A phenylalanine on one strand of a PRC-barrel domain-containing protein from Clostridium lies at the centre of this binding site, with side chains from three strands of a 75-residue minibinder gathered around its ring.

Target sequence: MYKRKDFIWMDVYNLKGKKIGVITDLLINMSENAVKGFVISGTSILKRSSTVLAEDIVSFNKYMIIEKLNKSHSYLSFDDLRGLEVVDDLGDIDGIVEEIIFDSSNFKIKGLIISRGILQNFTQGKKVILQQDYIIGDKNVFHVNKNRKFNFVTIFHKLNLEDGENEK

Starting binder sequence: MTIYVIIEDEDGNPVKVEDFTIDEDDEEQSEVIDGVSVTALKDDDEVIVTVKDGDEEGMEVYPLRPDWRVNVIVR

Computed backbone of the complex, before any changes:
Amino acid sequence: MYKRKDFIWMDVYNLKGKKIGVITDLLINMSENAVKGFVISGTSILKRSSTVLAEDIVSFNKYMIIEKLNKSHSYLSFDDLRGLEVVDDLGDIDGIVEEIIFDSSNFKIKGLIISRGILQNFTQGKKVILQQDYIIGDKNVFHVNKNRKFNFVTIFHKLNLEDGENEK
Amino acid sequence: MTIYVIIEDEDGNPVKVEDFTIDEDDEEQSEVIDGVSVTALKDDDEVIVTVKDGDEEGMEVYPLRPDWRVNVIVR
């Protein structure tokens, strides 16, 4: 599985080995639930940001090789979602959208990583809302379909300390 | 970091408990208990914990810390 951060600042080259620029964001389509491409920032002041569609990518690992840049598209960037508040079905704020997880084989969106806040991330971790459990609104992400089959509980302290100390 | 997998019955009583660890030298660790798959995947200084039971799936992200314990409770 991939995250947006796995691609940010990745160098991009064309088939002739010329550096095009670096990746600065993802392009997404929420109706297809998929990453469709990348935003590329050029290396010169005369070049503005460009885009590459996933279908025009030859390979990527340490760097990306592309066949061509895209002329136009109607996809959103992930930066349009980053920082949106996540609200649950009770009206409580779960946190803010920090990151996206997507499948490495088909680029389908797996879910969103939700930051609770600096201290809470450190003490409680981050929530993940899987794709079927959120709805993207204009100013918010709505956490729907809360499933109670799985419960994750973190423990920072030793819960039972006395039972073993009386042994000699 | 220790991951406890706890299978509960309908009354909330633990029926099976297994555990496994993931540390700085690991990339991935997993356990399967009664058809429930729990995977801990290291990603930089974080661990992605995924639970799967048939078509059901849950996921959370934790800092990779040796003093952390995560209970994944399955009903």

Every structure and outcome here is a computed prediction, and nothing has been measured in an assay.

That central residue is the target's Phe152. The binder's last strand runs alongside it, making backbone hydrogen bonds with target Lys149, Asn151, Val153 and Ile155. The neighbouring binder strand pairs with target Lys126, and acidic side chains meet the lysines around the rim. Each step edits the parent sequence, meaning the best design so far, and is compared with it.

We begin with p.Arg69Gln, on the binder's last strand, where the arginine holds target Ile155 only through a backbone hydrogen bond. The change is predicted to help binding. Glutamine keeps that bond, packs against Ile155 and target His157, and hydrogen-bonds to the histidine. The shorter, neutral side chain probably fits this spot more closely, even though binder Tyr62 loses touch with target Gln124 and Gly125. The edit joins the parent sequence.

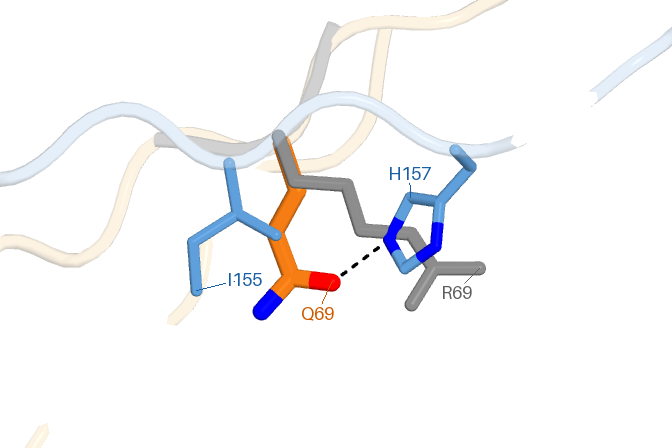
The edit p.Arg69Gln beside target Ile155 and His157, with the old side chain gray, the new one orange and target residues blue. The close-ups each come from a single predicted structure, whose polar contacts are dashed; the text counts only contacts that most of the models share.

The edit p.Leu41Ile alters a binder strand residue that only grazes target Met1. For predicted binding to the target, it is neutral. Isoleucine is just as distant, so rearranging a hydrophobic side chain here seems to offer the target nothing new. The parent sequence stands.

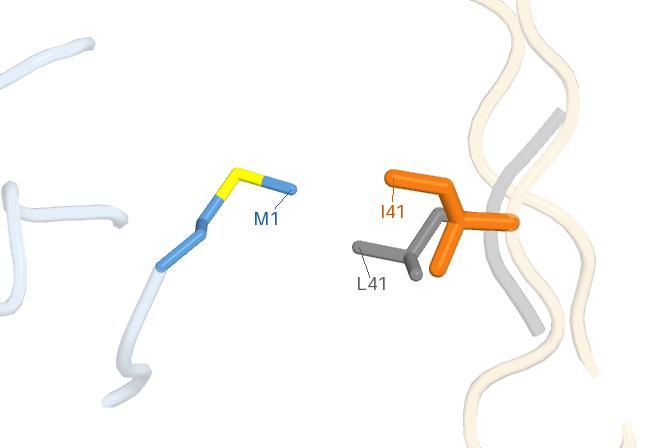
The edit p.Leu41Ile near target Met1.

Next, p.Glu57Tyr replaces a glutamate that forms a salt bridge with target Lys110 and rests on target Leu130. If I had to sum up the prediction in a word, it would be worse. Tyrosine still reaches Leu130 but has no charge to pair with the lysine. The lost bridge is the likely cost, and it is not offset by binder Lys52 moving away from the like-charged Lys110. Glutamate stays.

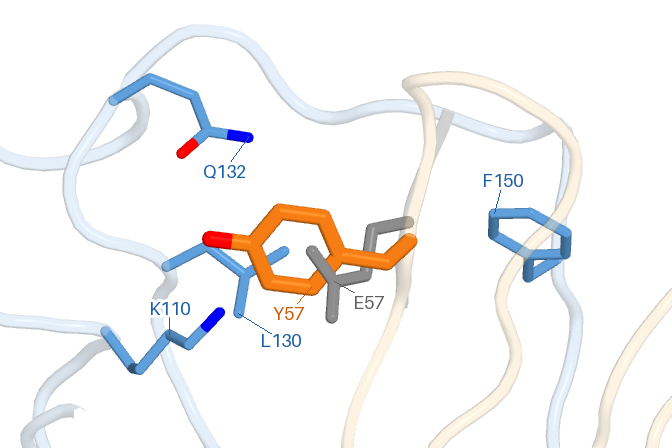
The edit p.Glu57Tyr with target Lys110, Leu130, Gln132 and Phe150.

Near the end of the binder's last strand, p.Val74Leu lengthens a side chain that sits against target Phe150. From what the model says, it likely diminishes binding by a wide margin. Leucine still meets the ring, but binder Ile73 stops packing on target Asn151, and binder Arg75 loses its backbone bond to target Lys149. The extra bulk appears to pry the ends of the paired strands apart, and the edit is dropped.

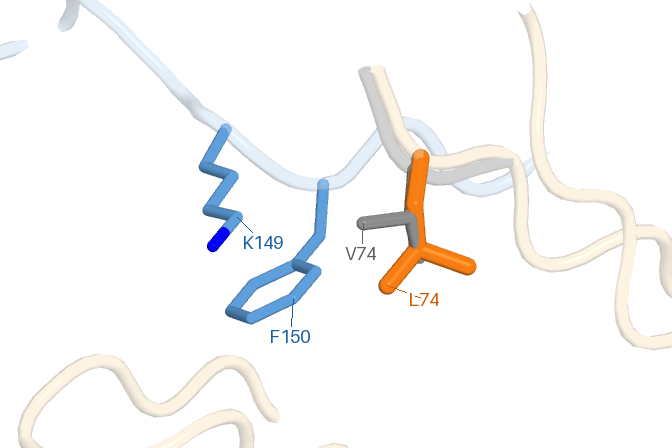
The edit p.Val74Leu beside target Lys149 and Phe150.

With p.Gly58Leu, a side chain is added where the binder's glycine only brushes target Leu130, Phe150 and Phe152. For this variant, the computed affinity holds steady. Leucine packs on both phenylalanines and binder Tyr62 regains target Gln124, while binder Trp68 slips off target Phe156. The gains and the loss may cancel, a reminder that filling a gap can shift contacts some distance away. The parent sequence keeps its glycine.

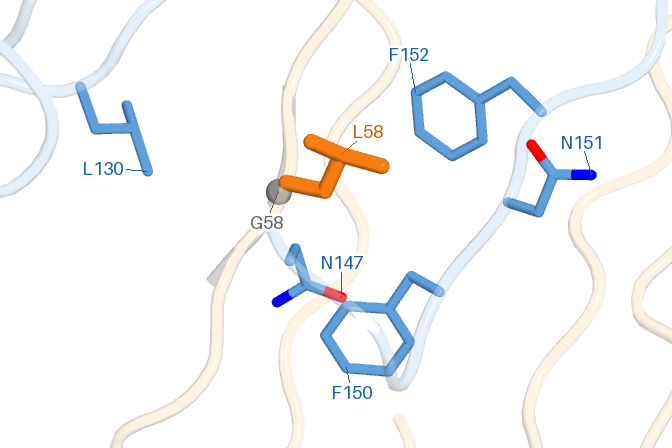
The edit p.Gly58Leu among target Leu130, Phe150 and Phe152.

The edit p.Gln69Met revisits the glutamine that lies against target Ile155 and His157 and hydrogen-bonds to the latter. The model suggests that it leaves affinity lower than before. Methionine preserves the packing and the backbone bond, but the hydrogen bond to His157 disappears. Arginine lacked that bond too, which points to the amide as the reason glutamine fares best of the three. Glutamine remains.

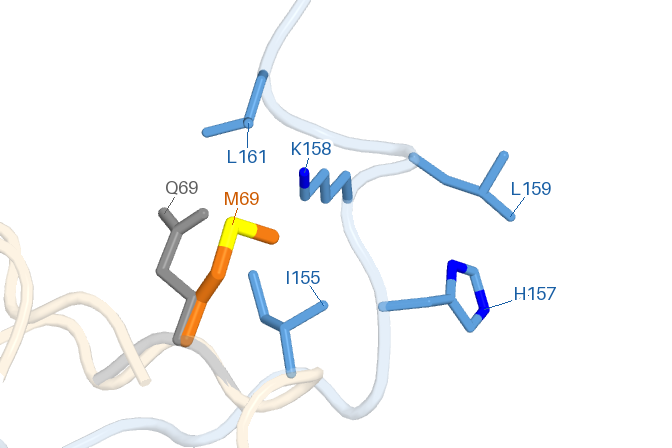
The edit p.Gln69Met with target Ile155, His157 and Leu159.

In p.Tyr62Phe, the hydroxyl is removed from a binder strand residue whose only firm contact in the parent sequence is target Thr154. This change is expected to help binding. Phenylalanine keeps Thr154 and also packs against target Gln124 and Phe152. The hydroxyl had no hydrogen bond to the target, and without it the ring can plausibly settle further into the site. The parent sequence now carries both Gln69 and Phe62.

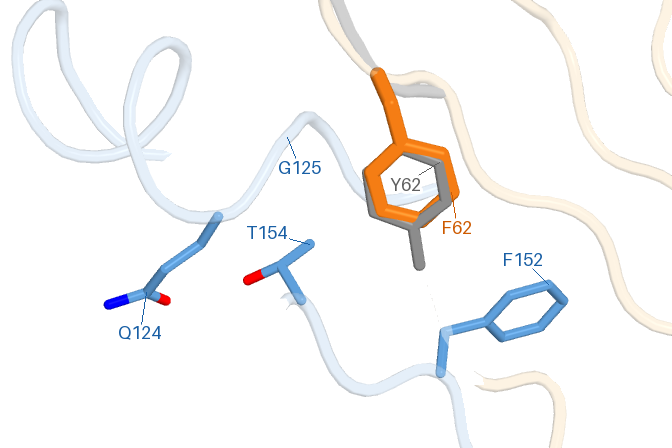
The edit p.Tyr62Phe amid target Gln124, Gly125, Phe152 and Thr154.

On the same strand, p.Glu60Gln neutralizes a glutamate that pairs with target Arg116 and leans on Phe152. For binding to the target, the edit is computed to be neutral. Glutamine gives up the salt bridge but keeps Phe152, hydrogen-bonds to the backbone of target Gln124 and packs on target Lys126. Binder Met59 also picks up target Leu130. These contacts seem to make up for the charge pair, and the parent sequence is unchanged.

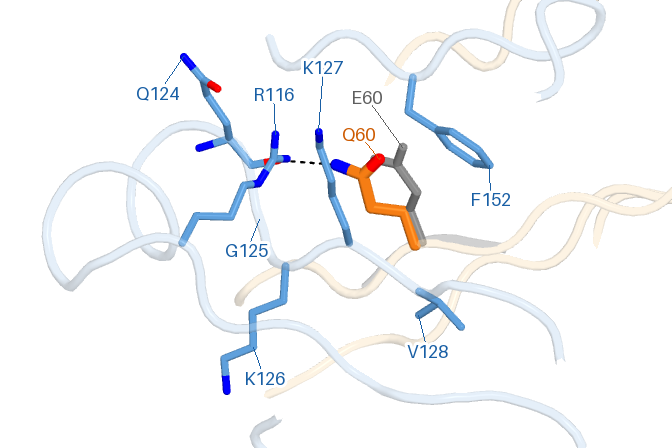
The edit p.Glu60Gln with target Arg116, Gln124, Lys126 and Phe152.

The edit p.Glu56Asp shortens an acidic side chain lying against target Lys149 and Phe150. In a word, the predicted effect is neutral. Aspartate keeps both contacts and adds a salt bridge to Lys149. Binder Asp53 already pairs with that lysine, so another acid may have little to contribute. The edit is not carried forward.

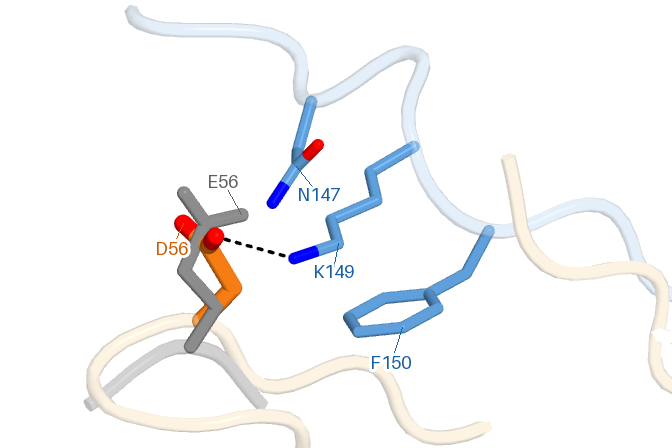
The edit p.Glu56Asp near target Asn147, Lys149 and Phe150.

The following step, p.Val49Gly, removes a binder side chain that packs on target Phe152. According to the model, it likely diminishes binding. Glycine hardly reaches the ring, binder Phe62 loses target Gln124 and Thr154, and binder Arg65 leaves target Phe122. A new salt bridge from binder Glu56 to target Lys149 does not compensate. Valine probably supports the surrounding hydrophobic cluster and steadies its own strand, so it stays.

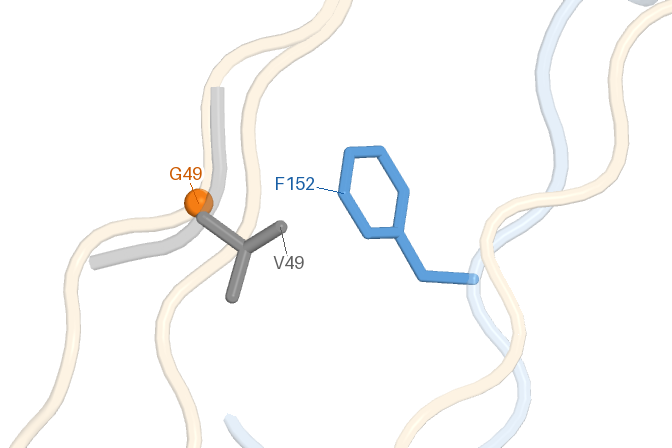
The edit p.Val49Gly beside target Phe152.

With p.Val61Phe, a ring replaces a valine that packs on target Ile113 and bonds through its backbone to target Lys126. For this variant, the predicted affinity declines sharply. Phenylalanine keeps both contacts and reaches target Lys3, Ile101 and Val128, while binder Glu56 gains a salt bridge to target Lys149 and binder Asp43 loses one to target Lys5. Those changes alone hardly explain so large a drop, though the ring may crowd a space suited to valine. The edit is discarded.

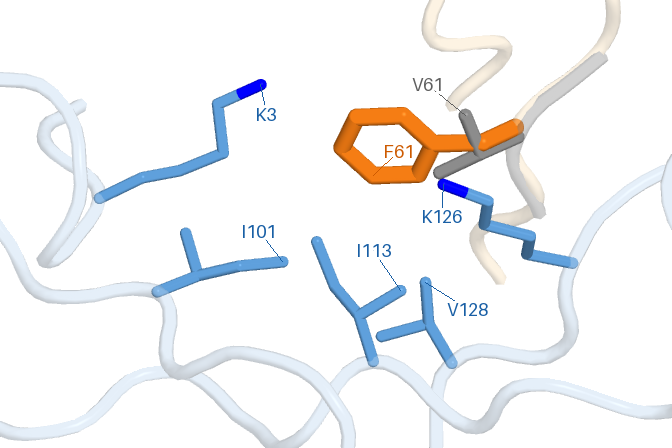
The edit p.Val61Phe among target Lys3, Ile101, Ile113, Lys126 and Val128.

Back on the last strand, p.Val72Ala trims another valine that rests on target Phe152. The model suggests that affinity ends up lower than before. Alanine still touches the ring, so the contact pattern gives no clear cause. A lone methyl group buries less surface and favors a strand less than valine does, and either could matter. Valine is retained.

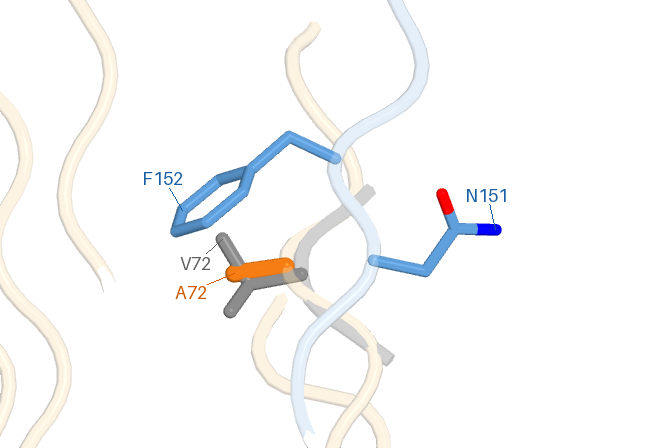
The edit p.Val72Ala beside target Asn151 and Phe152.

The edit p.Phe62Leu exchanges the ring that packs on target Gln124, Phe152 and Thr154 for an aliphatic side chain. The change is predicted to hurt binding. Leucine only skims Gln124, Thr154 and target Gly125, and no longer reaches Phe152. Taken with the tyrosine result, this suggests that the position needs the reach of a flat ring without a polar tip. Phenylalanine stays.

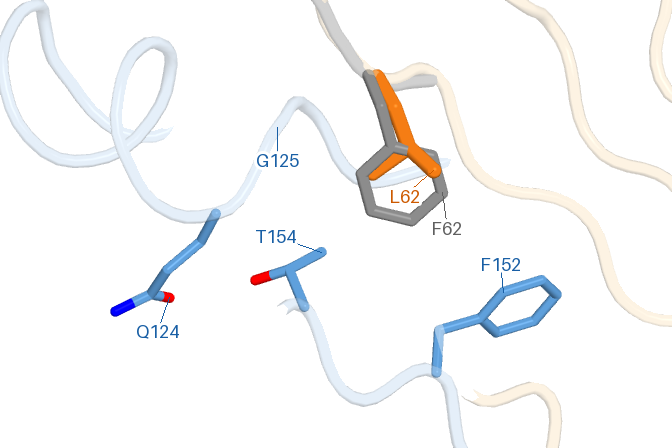
The edit p.Phe62Leu with target Gln124, Gly125, Phe152 and Thr154.

In p.Val74Phe, an aromatic residue takes the place of the valine that meets target Phe150. For modelled binding to the target, it is strongly detrimental. The ring packs on Phe150 and target Lys149, but the backbone bond from binder Arg75 to Lys149 breaks, as it did with leucine. Both larger residues thus seem to disturb the strand pairing, and the parent sequence keeps valine.

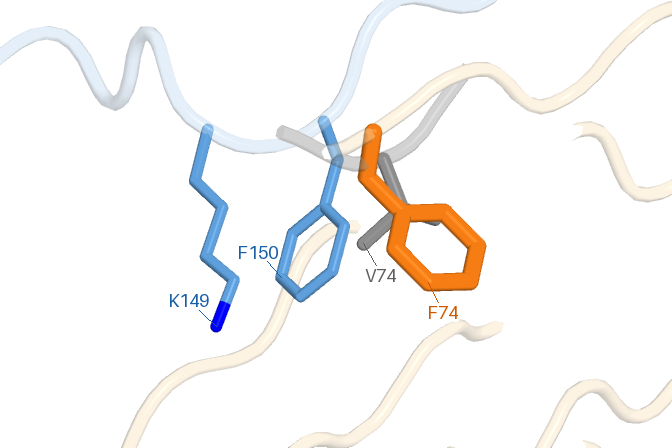
The edit p.Val74Phe against target Lys149 and Phe150.

The edit p.Arg65Pro falls in the loop before the binder's last strand, where arginine lies against target Phe122. Summed up in a word, the prediction is worse. Proline makes no lasting contact with the target, although binder Asp67 gains packing and a salt bridge with target Lys158. Proline restricts the backbone and lacks an amide hydrogen, which may force the loop into a less suitable shape. It is not adopted.

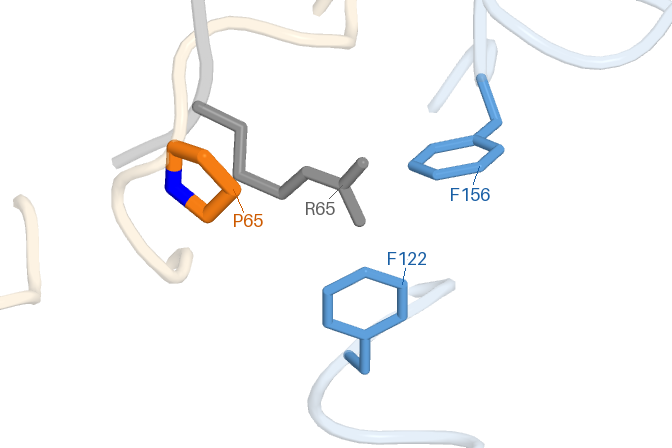
The edit p.Arg65Pro near target Phe122 and Phe156.

Next comes p.Val70Met, at a binder strand position in only faint contact with target Phe152, Val153 and Thr154. From what the model says, it likely weakens binding greatly. Methionine touches those residues just as faintly, while binder Arg65 loses target Phe122 and binder Glu56 gains a hydrogen bond to target Asn147. The contacts do not account for the size of the loss. Perhaps the compact, branched valine helps hold the pairing strand in shape. The edit is set aside.

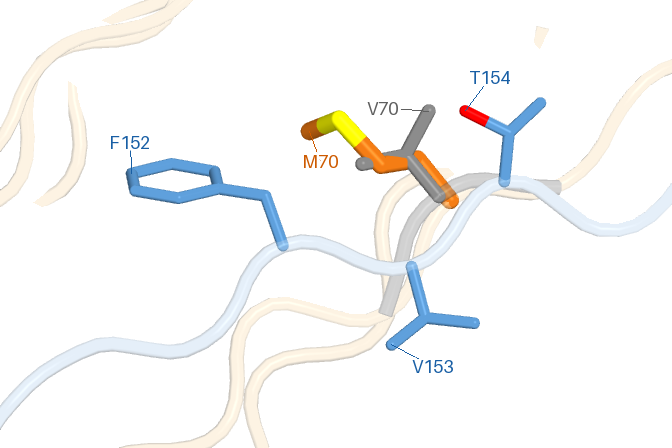
The edit p.Val70Met alongside target Phe152, Val153 and Thr154.

With p.Pro63Thr, the binder gives up a proline that packs on target Phe122. The variant's computed affinity holds steady. Threonine leaves Phe122 and merely grazes target Asn121, which suggests that this peripheral contact contributes little. The parent sequence is unchanged.

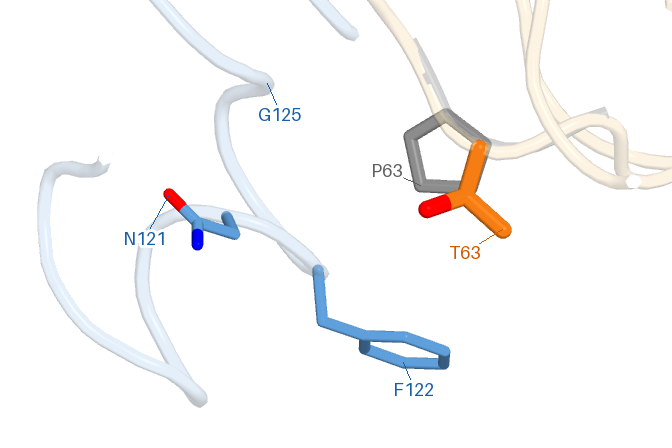
The edit p.Pro63Thr near target Asn121, Phe122 and Gly125.

The edit p.Arg65Asn puts a small polar residue in place of the loop arginine resting on target Phe122. The model suggests that it leaves affinity where it was. Asparagine has no persistent target contact, and binder Asp67 now packs on target Phe156. Since asparagine and proline both give up Phe122, proline's penalty more likely comes from its backbone constraint than from that lost contact. Arginine stays.

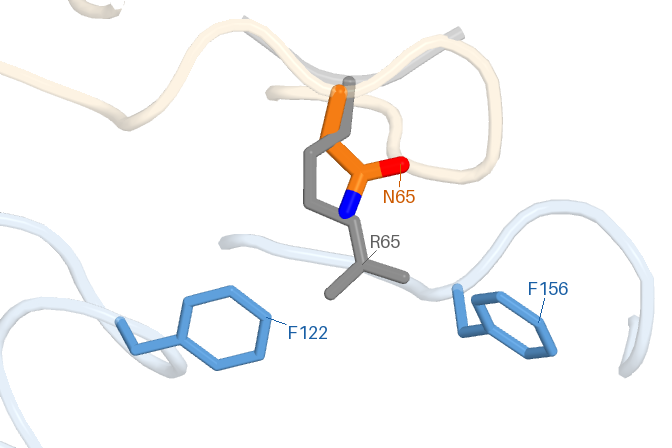
The edit p.Arg65Asn near target Phe122 and Phe156.

The best design overall carries p.Arg69Gln and p.Tyr62Phe. It is predicted to bind better than the starting design, and its interface is modelled with confidence. The hydrogen bond from binder Gln69 to target His157 does not appear in this final structure, so that explanation remains tentative.

Final binder sequence: MTIYVIIEDEDGNPVKVEDFTIDEDDEEQSEVIDGVSVTALKDDDEVIVTVKDGDEEGMEVFPLRPDWQVNVIVR

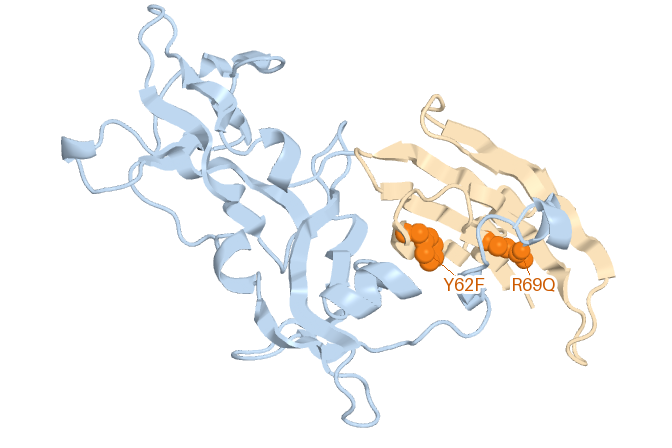
The whole final complex, with the target pale blue, the binder pale orange and the side chains that differ from the start shown as orange spheres.

The predictions favor a binder that pairs its backbone with the target strand from Lys149 to Ile155 and covers target Phe150 and Phe152 with closely fitted hydrophobic side chains. Valine does better than the alternatives tried at binder positions 49, 61, 70, 72 and 74. Position 62 prefers a plain aromatic ring, and position 69 a neutral amide beside target Ile155 and His157. Around this core, the predictions favor an acid at position 57 facing target Lys110. Binder Trp68 and the acids facing target Lys3, Lys5 and Lys126 also form part of the modelled interface, but are untested. Positions 41, 56, 58, 60, 63 and 65 each tolerate a substitution without gaining from it.

The changes to avoid, as modelled, are shrinking the side chains at 49, 62 and 72 around target Phe152, placing proline at 65 and, above all, adding bulk at 61, 70 or 74. On this target, a larger side chain can touch more residues and still give much weaker predicted binding.